Tuning a minibinder against an archaeal DUF192 protein

A tryptophan in a loop is the most distinctive residue of this site, part of an oily patch that also holds another tryptophan, several phenylalanines and a histidine. The target is a DUF192 domain-containing protein from a Candidatus Aenigmatarchaeota archaeon, and the binder is a helical protein of 86 residues. Every structure and every effect on binding described here comes from computation, not experiment.

Target sequence: MDSYKKIEALKQELGLHKVEIARTYLQQSFGLMFRKSIPDDYGMWFEFKKPKNVLVHTWFMRFPIDIWFFDANFKLIGVVKCLKPWRVVRMDNVKAVLETKCRR

Starting binder: MIEEILKEIEALKSESSAFRRHAETMEQLIEQYENDENPDIEQFKEQISAVASAMHAIIKKNDENGPKHLKLFYKLLSLIFKLILQ

A model of the two together, with the target as the first chain:
């Protein structure tokens, strides 16, 4: 399954109208840091060449986020709901991550 | 850890005069935080984030020094986060 097909499926499942792919070094490095807010229907997608053990952090974030972790087959392997700013989570064997606004 | 943070700030000061004033403010905030026996962590987070946001905006605007300054700046931010976790 390619990432485009997975992203479109996630957009339908989660009601997201825009998913930004973190392509540039700046986007990959800083993600959603320093932003005042993001829309309820926005997501940011991070993808790695090969699955790896990731450390996802919310350093300098201004709002909590939901985090969705996917393996090499783009199967969901973890969800962290409403992770507060200034936190860290670890997840192994991650091919891709989706970050969205915290949803009740 | 504080010594490594100050070293990284000093390196960033030498890269850009536009960056220098924010780097000096960040340095002052970090030193005040370290010297305070009972720091207000939430106030420090707010103050350091405002300065870091200003520095980030300068780096985004200044593509000429992109990857080098970005890497140094990101390393500095990671060290500040570790300082807060102590």
């Amino acid at each position: 399954m390619d990432s485009y097909k997975k992203i479109e499926a996630l957009k339908q499942e989660l009601g997201l109208h825009k998913v930004e792919i973190a392509r540039t070094y700046l986007q990959q490095s800083f993600g959603l840091m320093f932003r005042k807010s993001i829309p309820d229907d926005y997501g940011m997608w991070f993808e790695f060449k090969k699955p790896k053990n990731v450390l996802v952090h919310t350093w300098f974030m201004r709002f909590p986020i939901d985090i969705w972790f996917f393996d090499a087959n783009f199967k969901l392997i973890g969800v962290v709901k409403c992770l507060k700013p200034w936190r860290v989570v670890r997840m192994d064997n991650v091919k891709a991550v989706l970050e969205t606004k915290c949803r009740r | 850890m504080i010594e490594e943070i100050l070293k990284e700030i000093e390196a960033l000061k030498s890269e850009s005069s536009a960056f220098r004033r924010h780097a000096e403010t960040m340095e002052q905030l970090i030193e005040q935080y370290e010297n305070d026996e009972n720091p207000d962590i939430e106030q420090f987070k707010e103050q350091i984030s405002a300065v870091a946001s200003a520095m980030h905006a300068i780096i985004k605007k200044n593509d000429e020094n992109g990857p080098k300054h970005l890497k140094l700046f990101y390393k500095l931010l990671s060290l500040i986060f570790k300082l807060i976790l102590q």

The target presents L26, S29 and F30 on a helix, H57 on a strand, and M33, F34, W59, F60 and W86 on loops. The binder faces them with its third and fourth helices. Each trial makes one substitution in the current lead, the best design so far, and is judged against it.

Is S53E deleterious to predicted binding of the target? No, it is about neutral. The binder's S53, on helix 3, rests against the target's F34. Glutamate keeps that contact and adds a salt bridge to the target's R62. Such a pair may earn little because both charges give up some water to form it. The starting design remains the current lead.

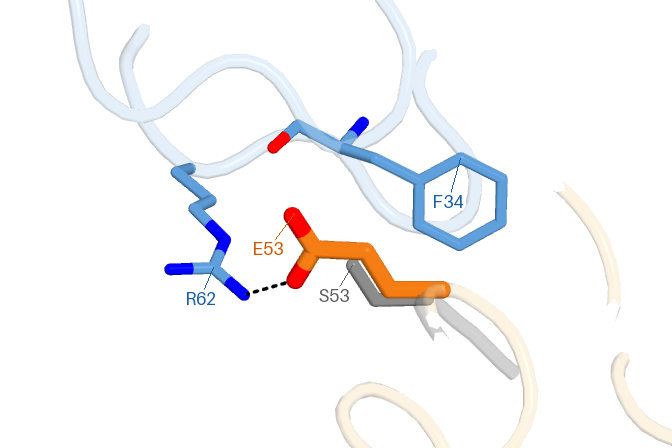
S53E beside the target's F34 and R62, with the old side chain gray, the new one orange and target residues blue. Each close-up shows one of several predicted models, with close polar atoms joined by dashes; the text goes by what most predictions agree on, which may be fewer bonds.

What does I48V do to the binder's modelled affinity? Nothing meaningful. Isoleucine at this helix 3 position only grazes the target's F60, and the shorter valine does the same. Elsewhere, the binder's Y74 loses touch with the target's S29, at no evident cost. Position 48 appears peripheral, and isoleucine stays.

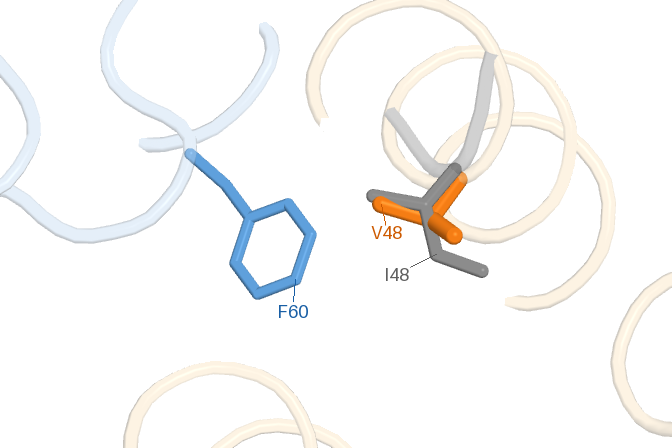
I48V with the target's F60.

Does L77M hurt predicted binding? Yes, severely. The binder's L77, on helix 4, nestles among the target's F30, F34 and F60. With methionine, no reliable bound arrangement emerges, so there are no new contacts to read. Methionine is also hydrophobic, but longer and unbranched, which suggests that these rings need leucine's compact shape as well as its oiliness. Leucine is retained.

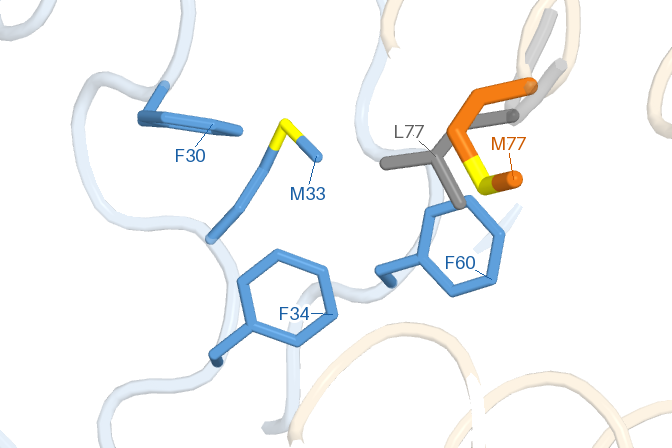
L77M with the target's F30, M33, F34 and F60.

Is N62H deleterious in the model? No, it is neutral. Position 62 lies in a binder loop, where neither asparagine nor histidine keeps up any contact with the target. A polar exchange outside the interface has little to act on, and the current lead is unchanged.

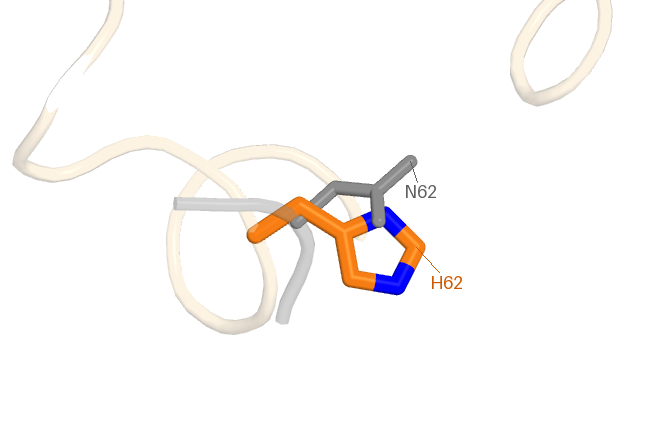
N62H, with no target residue near enough to be drawn.

What does L77F do to predicted affinity? It lowers it. Phenylalanine retains the target's F60 but gives up F30 and F34. The binder's I48, I59 and L70 pick up the target's F60, F30 and S29, respectively, while its K71 leaves the target's Y25 and its Y74 loses a hydrogen bond to the target's H57. A rigid ring seems to fit poorly in leucine's place, rearranging the interface around it, and the substitution is dropped.

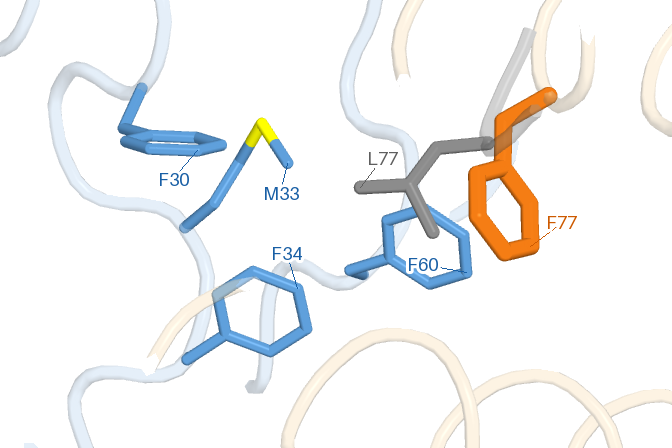
L77F with the target's F30, M33, F34 and F60.

Does K45I hurt computed binding? Yes, a great deal. The binder's K45, on helix 3, lies against the target's W86, and with isoleucine the complex has no dependable pose. Lysine can lay its long carbon chain along a tryptophan and offer its positive charge to the ring's electrons. A short, uncharged branch may be unable to replace either feature, so lysine stays.

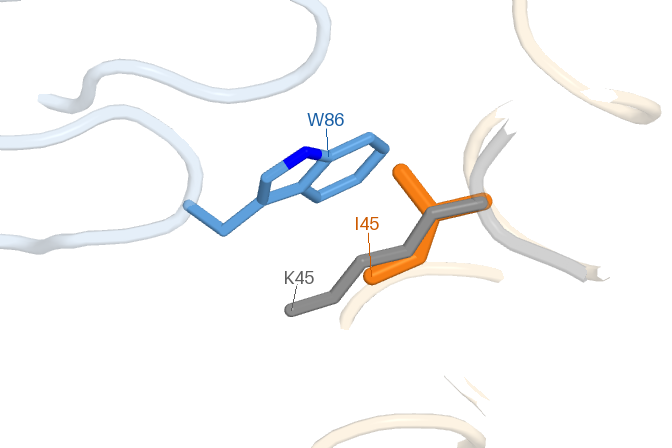
K45I, laid onto the earlier design's pose, with the target's W86.

Is F81V deleterious to predicted binding? No, it is advantageous. The binder's F81, on helix 4, touches the target's W59, W86 and V88. Valine keeps only W59, and the binder's S78 also loses its contact with that tryptophan. The contacts alone do not explain the gain, though valine may seat more comfortably than a large ring beside the tryptophans. F81V is carried forward as the current lead.

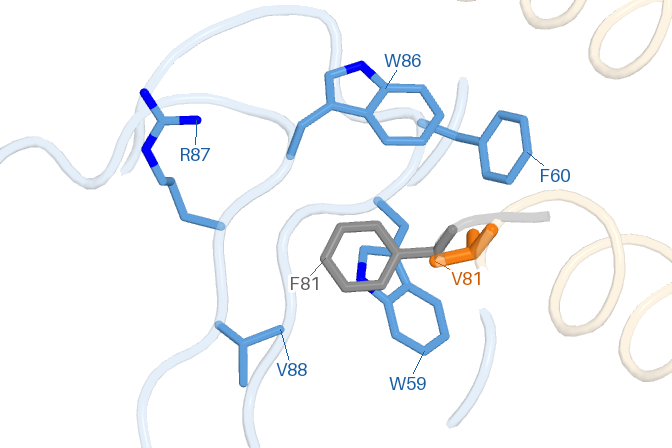
F81V with the target's W59, F60, W86, R87 and V88.

What does Y74W do to modelled affinity? It lowers it. The binder's Y74, on helix 4, packs against the target's S29 and F30 and hydrogen-bonds to H57. Tryptophan touches F30, M33 and H57 but makes no such bond. The binder's L70 gains the target's Y25 and its V81 gains F60, while its L77 loses F34. Extra ring surface apparently cannot repay the lost polar link and the disturbed packing. Tyrosine is kept.

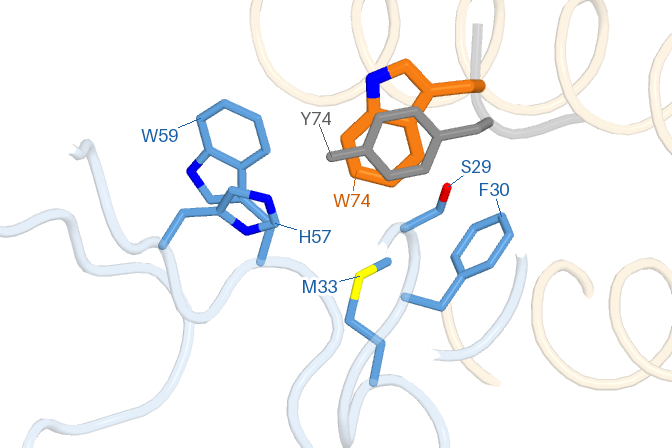
Y74W with the target's S29, F30, M33, H57 and W59.

Does Y74L hurt predicted binding? Yes, it does. Leucine preserves the packing on the target's S29 and F30, and the binder's L70 and V81 again gain the target's Y25 and F60. But leucine has no polar group to offer H57. Since a larger and a smaller replacement both lose that bond and both fare worse, tyrosine's hydroxyl is the likely asset. The current lead stands.

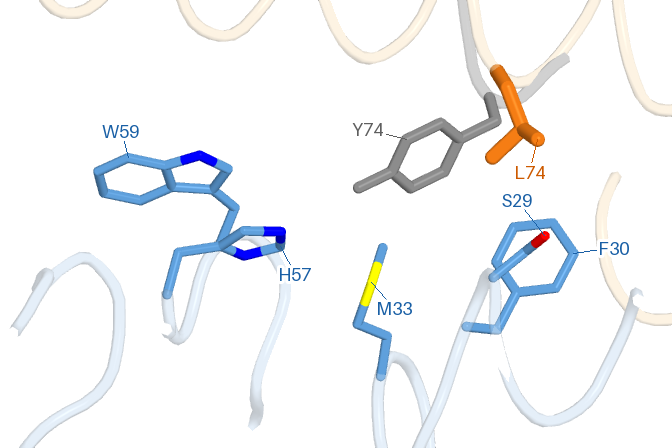
Y74L with the target's S29, F30, M33, H57 and W59.

Is V81I deleterious to computed binding? Yes, strongly. Isoleucine reaches the target's F60 as well as W59, and the binder's S49 now touches F60 and hydrogen-bonds to the target's W86. However, the binder's F73 leaves the target's F30, its Y74 loses both S29 and the bond to H57, and its K45 comes near the target's like-charged R87. One added methylene seems to tilt the binder away from useful contacts. Shape probably matters along with size here, since the larger phenylalanine allowed the H57 bond. Valine stays.

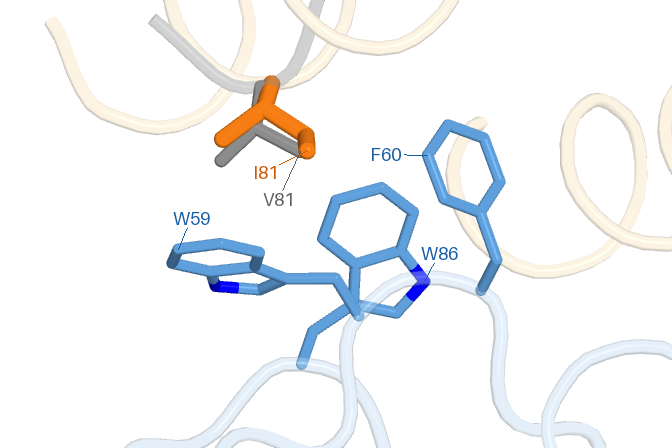
V81I with the target's W59, F60 and W86.

What does L77Y do to predicted affinity? It lowers it sharply. In the current lead, the binder's L77 sits on the target's F34 and F60. Tyrosine touches both, but the whole pose moves, with the same consequences as for V81I. The binder's S49 gains the target's F60 and W86, its K45 nears the target's R87, and its F73 and Y74 lose their links to F30, S29 and H57. The long ring appears to find room only by displacing the binder, and it is not adopted.

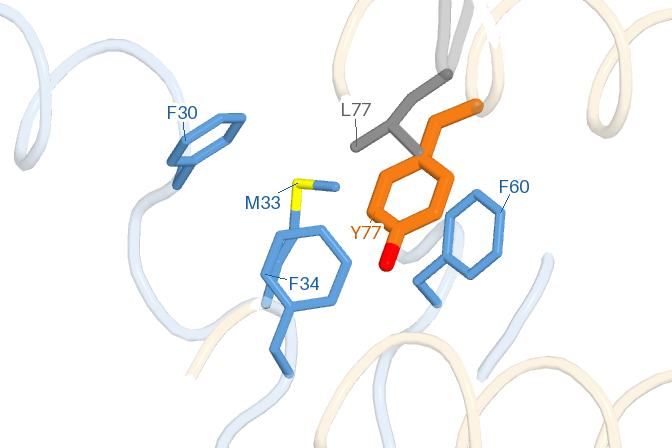
L77Y with the target's F30, M33, F34 and F60.

Does K45T hurt modelled binding? Yes, badly. With threonine in place of the lysine that covers the target's W86, the binder finds no convincing placement. Threonine is branched like isoleucine but polar, so restoring polarity is evidently not enough. Reach or positive charge is more plausibly what is missing, and lysine remains.

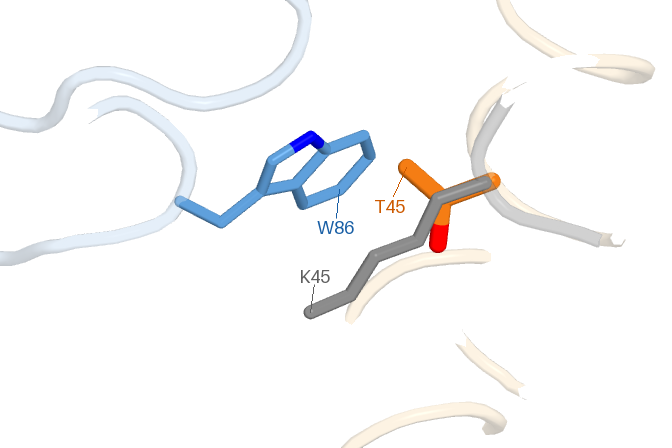
K45T, laid onto the earlier design's pose, with the target's W86.

Is L77F deleterious to predicted binding now that position 81 is valine? Yes, markedly. Phenylalanine again holds the target's F60 and loses F34, and a new contact between the binder's S49 and F60 does not compensate. Removing bulk one helical turn away has apparently not made this spot suitable for a ring. The current lead keeps leucine.

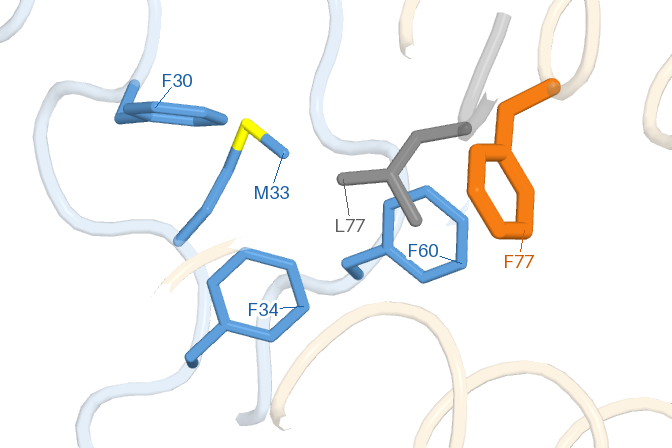
L77F in the V81 background, with the target's F30, M33, F34 and F60.

What does K45A do to computed affinity? It reduces it greatly. Lysine's contact with the target's W86 gives way to a complex that cannot be placed with confidence. Alanine is small and favors helices, so awkward branching cannot account for all the losses here. The lysine itself seems to contribute, although these variants cannot separate its length from its charge. It is retained.

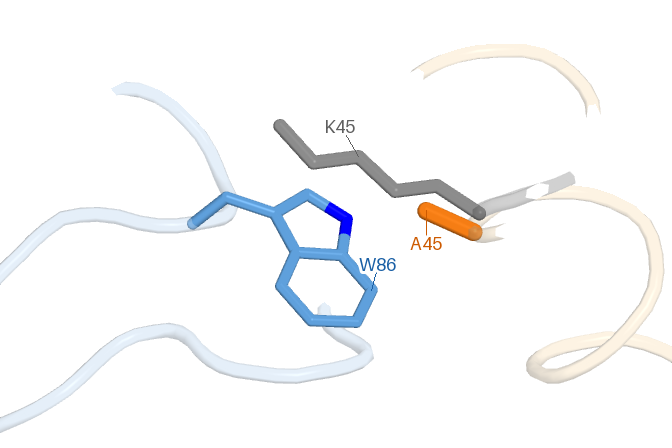
K45A, laid onto the earlier design's pose, with the target's W86.

Does A52V hurt predicted binding? No, binding is essentially unchanged. The binder's A52, on helix 3, touches the target's F34. Valine extends to the target's F60 too, as does the binder's V81. There is evidently room for a slightly larger group, but the added packing may be offset by valine's poorer fit to a helix. Alanine stays.

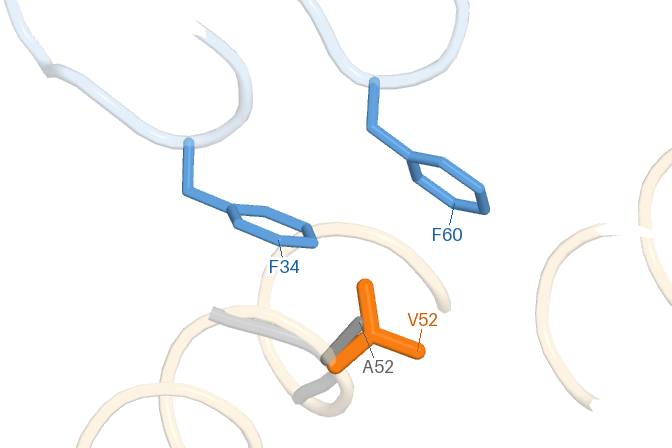
A52V with the target's F34 and F60.

Is H56Y deleterious to modelled binding? No, it is beneficial. The binder's H56, on helix 3, lies against the target's F30 and F34, and tyrosine has the same partners. The gain therefore probably reflects the quality of the contact: a larger, more hydrophobic ring suits phenylalanines better than histidine's polar one. H56Y joins F81V in the current lead.

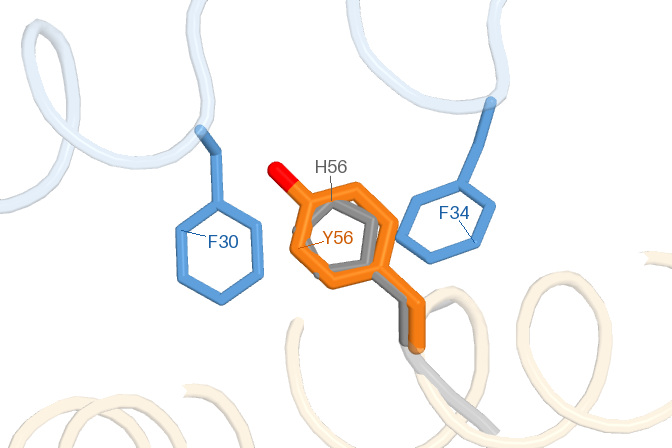
H56Y with the target's F30 and F34.

What does S78F do to predicted affinity? It lowers it steeply. In the current lead, this helix 4 serine has no lasting contact with the target, and phenylalanine makes none either. The binder's A52 and I80 both gain the target's F60, which hints at some resettling, but the contacts leave the loss unexplained. Serine is kept.

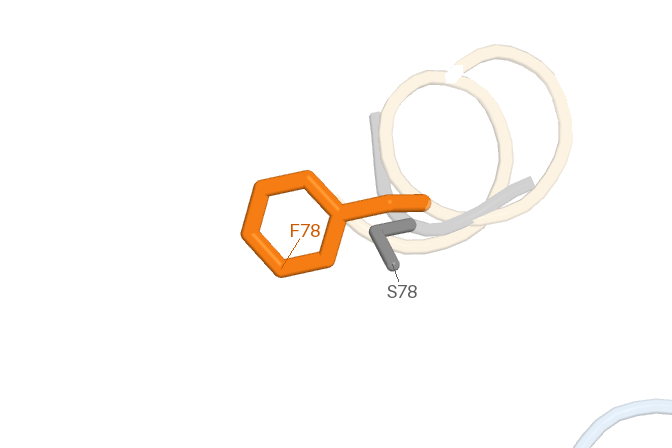
S78F, with no target residue close enough to appear.

Does A52G hurt computed binding? Yes, it weakens it. Alanine's methyl group rests on the target's F34, whereas glycine scarcely reaches it. The binder's L77 gains the target's F30, but that is not enough. With valine tolerated, the inference is that position 52 needs at least a small nonpolar side chain, and glycine may also loosen the helix. The substitution is set aside.

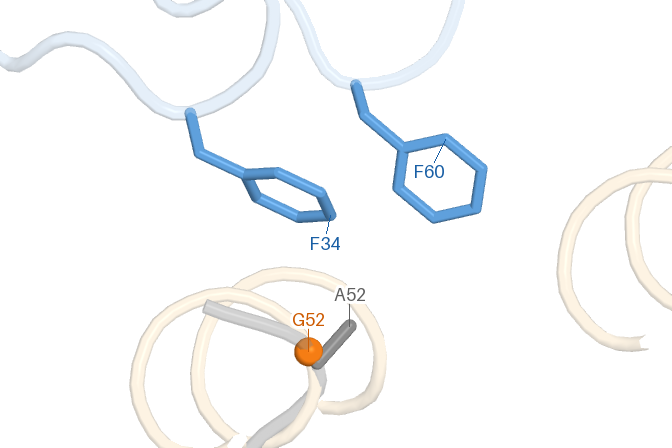
A52G with the target's F34 and F60.

Is Y56F deleterious to predicted binding? No, it is about neutral. Phenylalanine keeps tyrosine's contacts with the target's F30 and F34 and adds L26, which the binder's K71 lets go. The hydroxyl thus seems dispensable here, supporting the idea that the ring itself explains the advantage over histidine. The current lead keeps tyrosine.

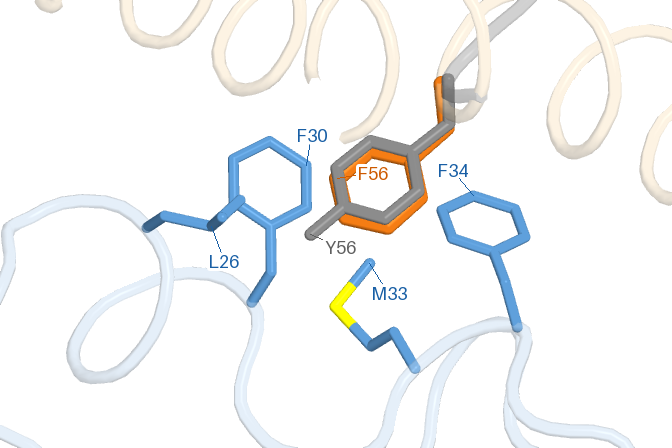
Y56F with the target's L26, F30, M33 and F34.

The best design overall carries H56Y+F81V. It is predicted to bind far better than the starting design, and its interface is modelled with confidence.

Final binder: MIEEILKEIEALKSESSAFRRHAETMEQLIEQYENDENPDIEQFKEQISAVASAMYAIIKKNDENGPKHLKLFYKLLSLIVKLILQ

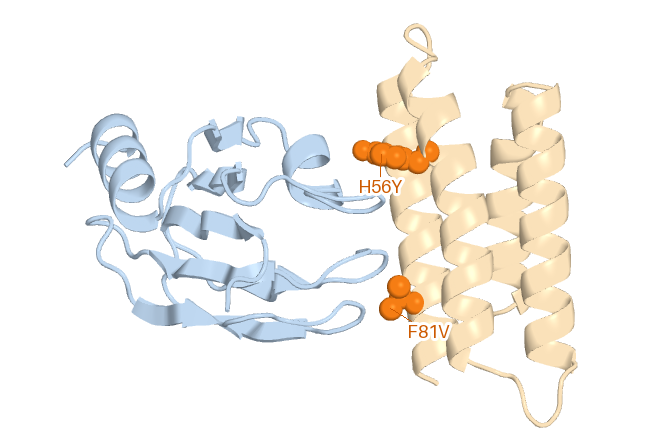
The final complex, with the target pale blue, the binder pale orange and the side chains changed by H56Y+F81V as orange spheres.

Against this target, the predictions favor closely fitted nonpolar packing supported by particular polar side chains. On the binder's helix 3, they favor lysine at 45 against the target's W86, alanine or valine at 52 against F34, and tyrosine or phenylalanine at 56 across F30 and F34. On helix 4, they favor tyrosine at 74 to hydrogen-bond to the target's H57, leucine at 77 against F34 and F60, and valine at 81 against W59. The binder's L70, K71, F73 and I84 also contact the target, but their preferences are untested.

The predictions argue against shorter, uncharged residues at binder position 45, glycine at 52, tryptophan or leucine at 74, methionine or aromatic rings at 77, phenylalanine at 78, and isoleucine or phenylalanine at 81. The exchanges tried at 48, 53 and 62 make little difference. Extra contacts alone are a poor guide, since the favored side chains appear to be those that fit their own spot while leaving the rest of the interface seated.